# Shaping a minibinder for the helical surface of FliS

A protein surface that mixes oily and charged side chains sets a binder two tasks. It has to cover the nonpolar groups closely enough to displace water, and it has to leave each polar group either solvated or paired with a partner. The site considered here poses both, with leucine, isoleucine, methionine and tryptophan lying among lysine, arginine and acidic residues on several helices.

The target is the flagellar secretion chaperone FliS from Ectothiorhodospiraceae: MTYANMKLNQYQQVNNQSAEYADPHRLIQMLMEGFITRTAEAKAAMERGDINAKNTAVKKACGILHGLLDSLDFDKGGELASNLASMYFYQEKTLLLGHSRNEPEKLDEVMRLMREVKAGWDGIRDQAASEPDQRQTPPPESVGSISVSG

The starting design is a minibinder of 66 residues in four helices: QLNWIRDFFEKYKDELSPSEIFDYIARILLGKGPDADKLIDLFSDDEIAEELKELFEAFYKKYGNQ

Modelled complex:
């Protein structure tokens, strides 16, 4: 919670200069980070035996997943939307199983999965927003040498 | 594989600008219009909730039923 607040405050400072600017990348990042934070809270509560805090954090994490799932546009999204939906379903199932069995490693797995998606999403924003001075050659695959040495 | 967003970007990077790719992905991820009030309640900090509300309103204005 405290670390999420610090990170969002930094985003607020940047975005206050562009209050009407729609930044879907930042919105998606905040939702994904919110899920990770709620799941980490649930794990910490589980490890200290705080059943009430665990239940609350799991409920909030599932709510975020449901919001992401319900927002998917399958008509436009095709395979991408289907893959994301499958991942969200798996994460919810795995989270609820870890919650009911008190298995913190399942909470670790769902956080890792969301971190991987978020890292991919963050990388795309960095690539798109900070296009280097090089020729406009698209990055071939996960190689940073072109962006630096150009 | 969990790099679907990156794979989608790679598929269209020669045909679309990065901004156009973000717009397509954002419309896929949030295009049916998330229930902003429900999602905001899941975040505990009033400052975070207020920023999320502003971001959702801007998103709806640009990409939703506006």

Nothing here is measured, and every structure and effect on binding comes from a computer prediction. Each design is made from the best one so far, called the reference, and is compared with it. Edits always refer to the binder.

## Contacts from helices 2 and 4

The first design carries I28V in helix 2. Binder I28 rests against target K76, G77, L80 and A81, and its backbone hydrogen bonds to that of target D73. Under I28V, the predicted affinity moves upward, and this design becomes the reference. Valine keeps all these contacts, while binder F22 gains target Y21, binder Y24 gains target K76, and binder K62 bonds to the backbone of target E20. The smaller side chain may let the helix settle closer.

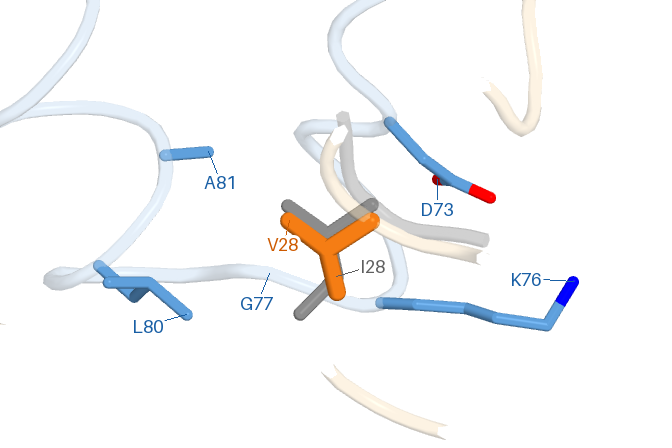
I28V beside target D73, K76, L80 and A81, with the old side chain gray, the new one orange and target residues blue. Here and below, any dashes link polar atoms that lie close in one sampled model; the text goes by what most predictions agree on, which may be fewer bonds.

Next comes F56D in helix 4, where the phenylalanine lies against target L27 and L31. In the model, this edit seems to hurt binding severely, and it is dropped. The variant cannot be placed reliably on the target. A likely reason is that aspartate would have to shed water beside leucines that offer its charge nothing in return.

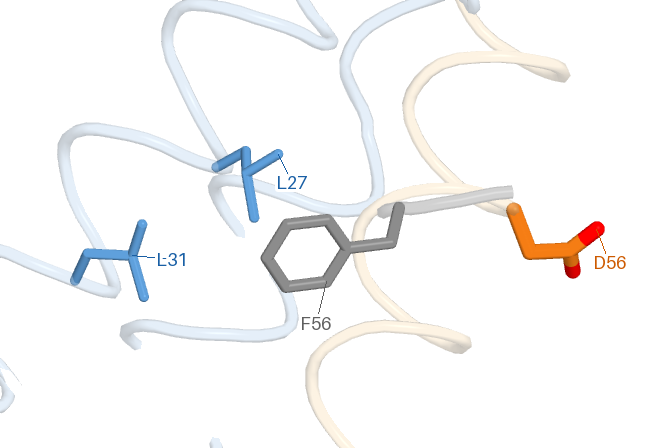
F56D, laid onto the earlier design's pose, with target L27 and L31.

I25K changes a helix 2 isoleucine that touches target L80 and W121. Assuming the binder acquires I25K, the complex is predicted to be far less stable, so the reference stands. No dependable binding geometry emerges. Lysine has a nonpolar stem, but its charged tip is probably costly to bury against leucine and tryptophan.

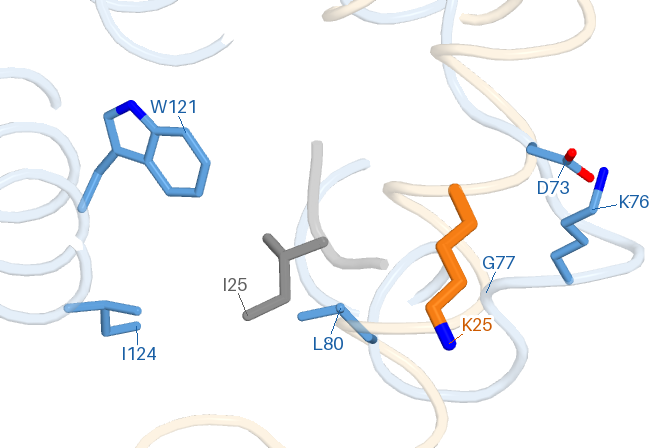
I25K, laid onto the earlier design's pose, near target L80, W121 and I124.

## Helix 3 and the polar margins

In helix 3, L39F replaces a leucine that meets target L31, I64 and G67. With L39F, the modelled binder appears to bind more tightly, and the edit joins the reference. The ring touches target L31 and G67, while binder I25 loses target L80 and binder K62 loses its bond to target E20. These contacts do not explain the gain, though a broad ring may better fill the space over a glycine.

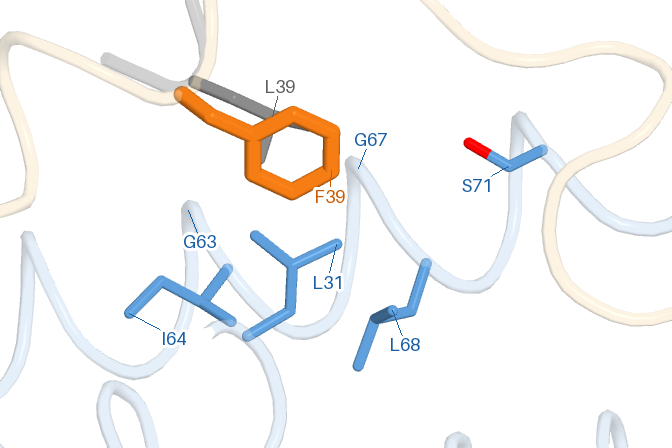
L39F among target L31, I64, G67 and L68.

A58K lengthens a helix 4 alanine that touches target D23. Once this variant is considered, binding is expected to stay level with the reference, and alanine is retained. The lysine keeps the contact and adds a salt bridge to target D23. Such a pair may bring little because both charges are already well served by water.

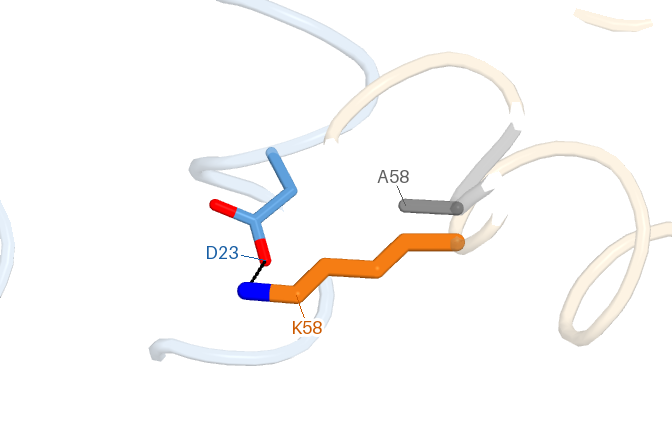
A58K next to target D23.

S44N lies in the loop after helix 3, where serine only grazes target R38. The prediction for S44N is no change from the reference, so serine stays. Asparagine hydrogen bonds to target E41 and K60, while binder W4 loses target M87. The new bonds plausibly just replace bonds to water.

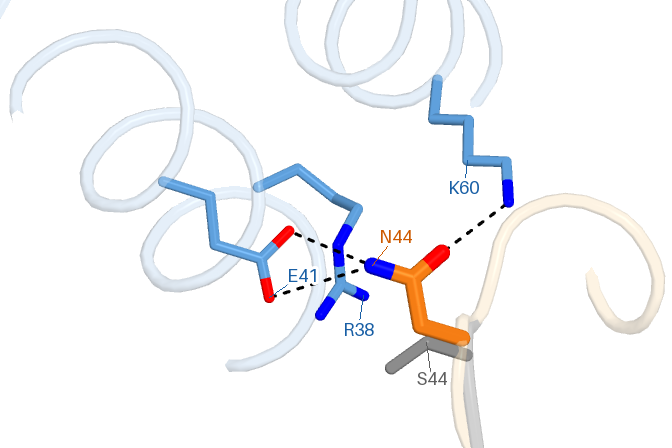
S44N with target R38, E41 and K60.

D23I+G33Q alters binder D23 in helix 2, which touches target Y21, and binder G33 in the following loop, which brushes target S71. Under this pair, the computed affinity moves downward, and neither edit is kept. Isoleucine hardly reaches target P24, glutamine finds no lasting partner, and binder R27 comes near the like charge of target K76. That repulsion or the loss of glycine's flexibility could matter, but the edits cannot be judged separately.

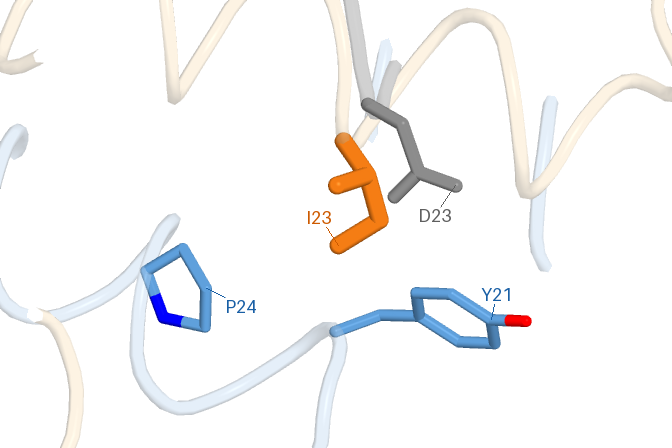
Binder edit D23I with target Y21 and P24.

## Along the target helix from P24 to G34

F43D replaces a loop phenylalanine that covers target M30, L31, G34 and I64. By prediction, the edit seems to hurt binding greatly, and it is discarded. The model finds no trustworthy arrangement of the complex. Aspartate presumably leaves the space over the glycine empty and puts a charge among nonpolar groups.

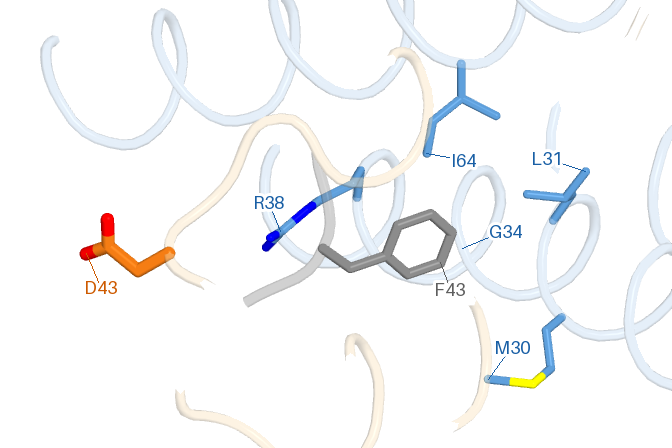
F43D, laid onto the earlier design's pose, with target M30, L31, G34 and I64.

F59L changes a helix 4 ring that rests on target P24 and L27. If the binder acquires F59L, the complex is expected to be much less stable, and phenylalanine remains. The variant's placement is too uncertain to read contacts from. Since leucine is also nonpolar, the size or flat face of the ring probably matters, as aromatic rings often stack well on proline.

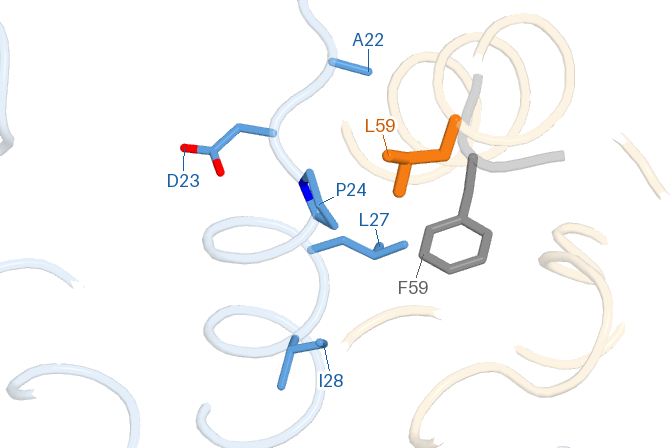
F59L near target P24, L27 and I28.

L30S sits at the end of helix 2, where leucine contacts target L27, I28 and L31. With L30S, the binder appears in the prediction to bind far less tightly, so the reference is unchanged. No convincing bound structure results. Serine is likely too short and polar to cover this aliphatic cluster.

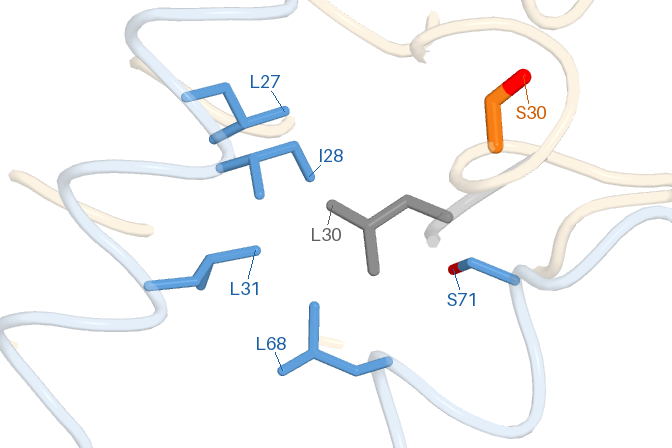
L30S facing target L27, I28 and L31.

## Near target Q127, Y21 and E20

F9Y adds a hydroxyl to a helix 1 ring that touches target Q127. For this variant, binding is expected to increase relative to the reference, and the edit is carried forward. Tyrosine contacts both target I124 and Q127, and binder S44 gains a hydrogen bond to target K60. A ring with a polar tip may suit this boundary between nonpolar and polar surface, although the hydroxyl shows no bond to the target.

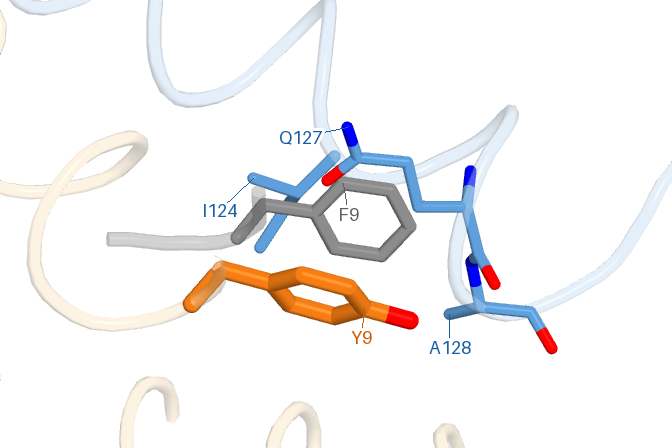
F9Y beside target I124, Q127 and A128.

S19W+E47T changes a helix 2 serine that touches target Y21 and a helix 4 glutamate with no persistent target contact. The predicted result is a regression from the reference, and both edits are set aside. Tryptophan contacts target Y21, E131 and D133 and hydrogen bonds to the backbone of target A128, E131 and P132, while threonine stays unengaged. These added contacts do not account for the decline, which could stem from either edit.

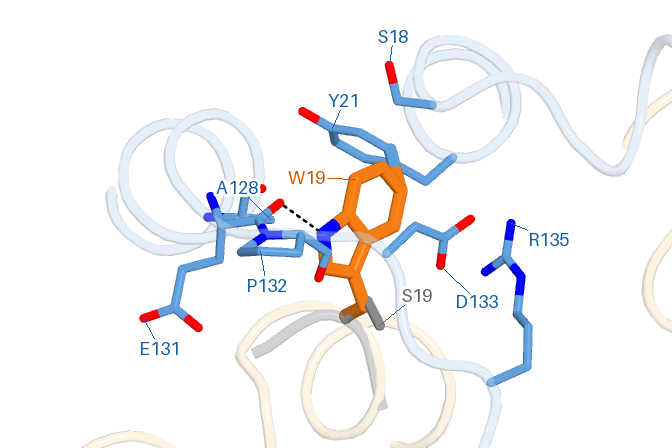
S19W with target Y21, A128, E131, P132 and D133, the old binder laid onto the new pose.

K62Q neutralizes a helix 4 lysine that forms a salt bridge with target E20. Under K62Q, the modelled affinity moves downward, so lysine is kept. Glutamine touches target A22 instead, and distant contacts shift, with binder F43 losing target M30 and binder D45 replacing binder S44 as a polar partner of target K60. The original salt bridge may help to position the binder.

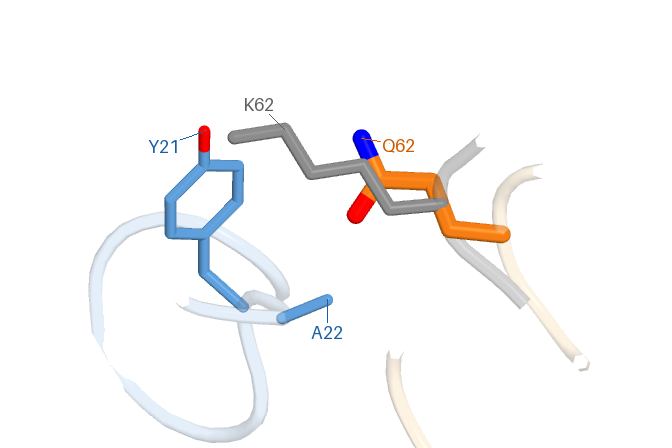
K62Q with target Y21 and A22, the old binder laid onto the new pose.

## Helix ends and connecting loops

L42H+I48E edits a helix 3 leucine lying against target K60, G63 and I64, and a helix 4 isoleucine that just reaches target M30. In the model, the pair seems to help binding, and both edits enter the reference. Histidine keeps leucine's contacts and its backbone hydrogen bonds to target R38, while glutamate settles against target M30. More polar residues may suit this edge of the site, but neither edit can be credited alone.

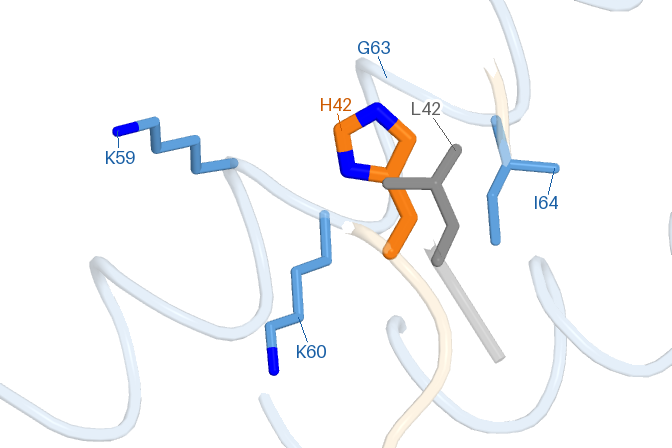
L42H among target K59, K60, G63 and I64.

Y63N replaces a tyrosine late in helix 4 that leans on target P24. Assuming the binder acquires Y63N, the computed complex is far less stable, and the edit is rejected. Asparagine holds no steady contact, binder F22 loses target Y21 and P24, and binder K62 loses its salt bridge to target E20. The ring on proline seems to brace this whole region.

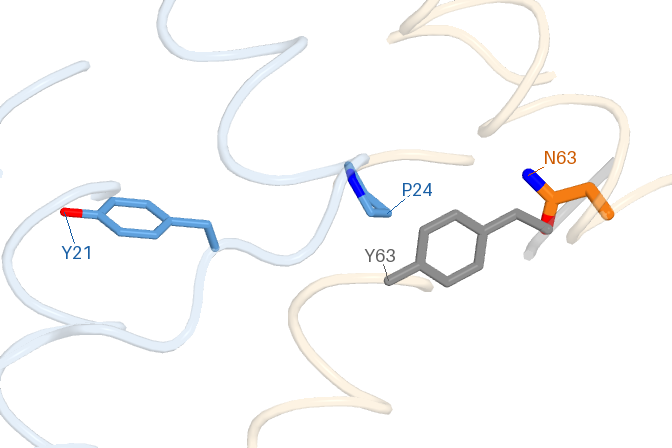
Y63N near target Y21 and P24.

L16I+E48L changes a loop leucine without a regular target partner and the glutamate now resting on target M30. With both edits, the binder is predicted to bind less tightly, so the reference holds. Isoleucine reaches target P139, and the new leucine only skims target M30. Hydrogen bonds appear near the binder's N-terminus, but binder S19 and F22 lose target Y21. The result fits a preference for glutamate at binder position 48 without isolating it.

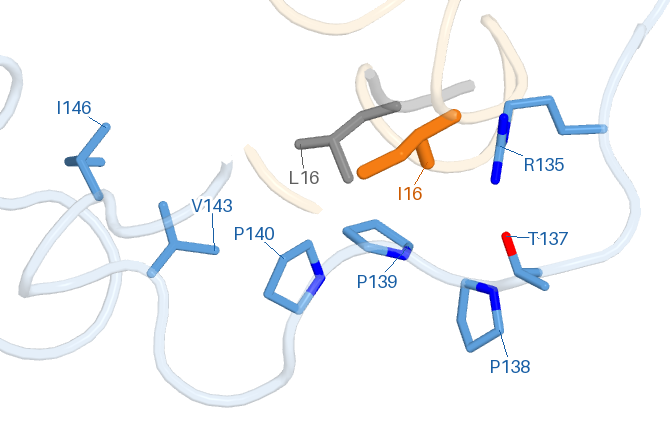
L16I with target P138, P139 and P140.

## Around target W121 and L84

I25T returns to the helix 2 isoleucine, which now touches target L80, W121 and I124. For this variant, binding is expected to stay level with the reference, which keeps isoleucine. Threonine retains target W121 and I124 but not L80. Set beside I25K, this suggests that the position accepts a compact, branched, neutral residue much more readily than a long charged one.

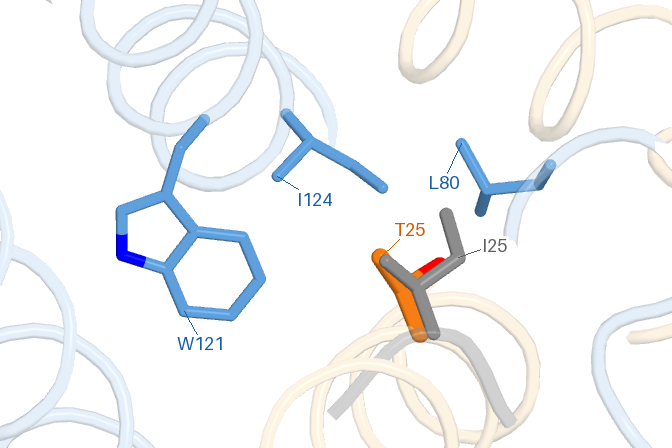
I25T against target L80, W121 and I124.

W4K+D23L replaces a helix 1 tryptophan spanning target N83, L84, M87 and V117, and a helix 2 aspartate in glancing contact with target Y21. The prediction is a large regression from the reference, and neither edit is adopted. The binder has no well-defined position on the target. Trading a broad ring for a charge on a mostly nonpolar patch is a plausible cause, although D23L may contribute.

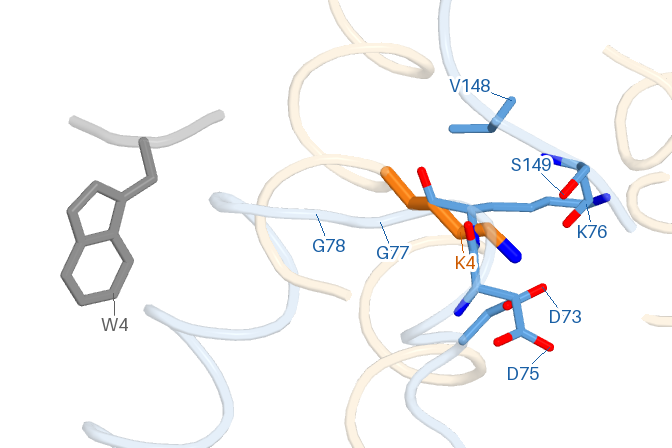
W4K, laid onto the earlier design's pose, with target D73, D75, K76 and G77.

F22Y+F43I alters binder F22 in helix 2, which contacts target Y21, P24, H25, W121 and I124, and the loop residue F43, which covers target M30, L31, G34 and I64. Under these edits, the predicted affinity moves downward, and both phenylalanines stay. Tyrosine hydrogen bonds to target D23 and the backbone of target H25, while isoleucine keeps only target I64. The lost coverage, or the cost of burying a hydroxyl, may outweigh the new bonds.

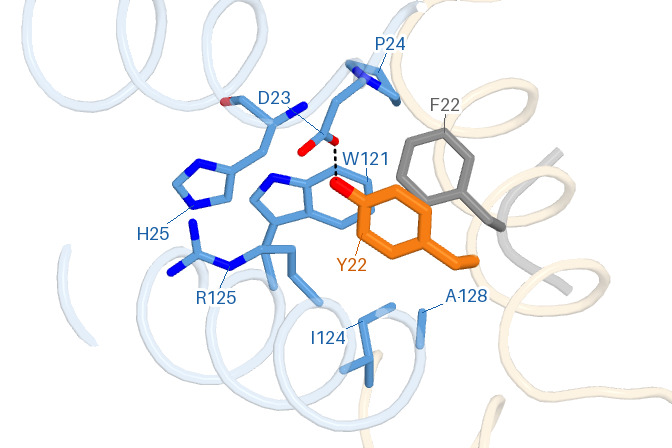
F22Y among target D23, P24, H25, W121 and I124.

## The interface as a whole

The best design carries F9Y+I28V+L39F+L42H+I48E and is predicted to bind far better than the start.

Its sequence is: QLNWIRDFYEKYKDELSPSEIFDYIARVLLGKGPDADKFIDHFSDDEEAEELKELFEAFYKKYGNQ

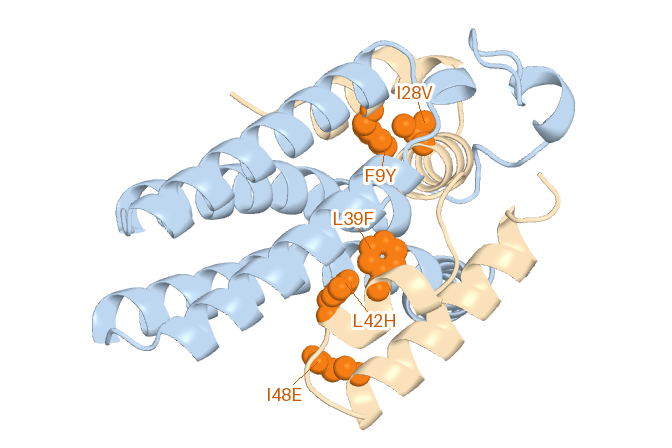
The final complex, with the target pale blue, the binder pale orange and side chains that differ from the start as orange spheres.

The predictions favor large nonpolar side chains at binder positions 30, 39, 43 and 56, covering the patch around target L27, L31 and I64, and aromatic rings at binder positions 59 and 63 against target P24. Binder W4, F22, I25 and L29 cover the surface around target L84 and W121, although only position 25 is tested alone, and it also tolerates threonine. Valine is favored over isoleucine at binder position 28, where the backbone bonds to the target.

At the margins, the predictions favor binder Y9, the pair H42 and E48, and K62 opposite target E20. They argue against placing charges on the nonpolar patches, shrinking binder L30 to a polar residue, or removing the rings beside the proline. Extra polar contacts from binder positions 44 and 58 bring no predicted gain, so a new hydrogen bond or salt bridge is not enough reason to keep an edit.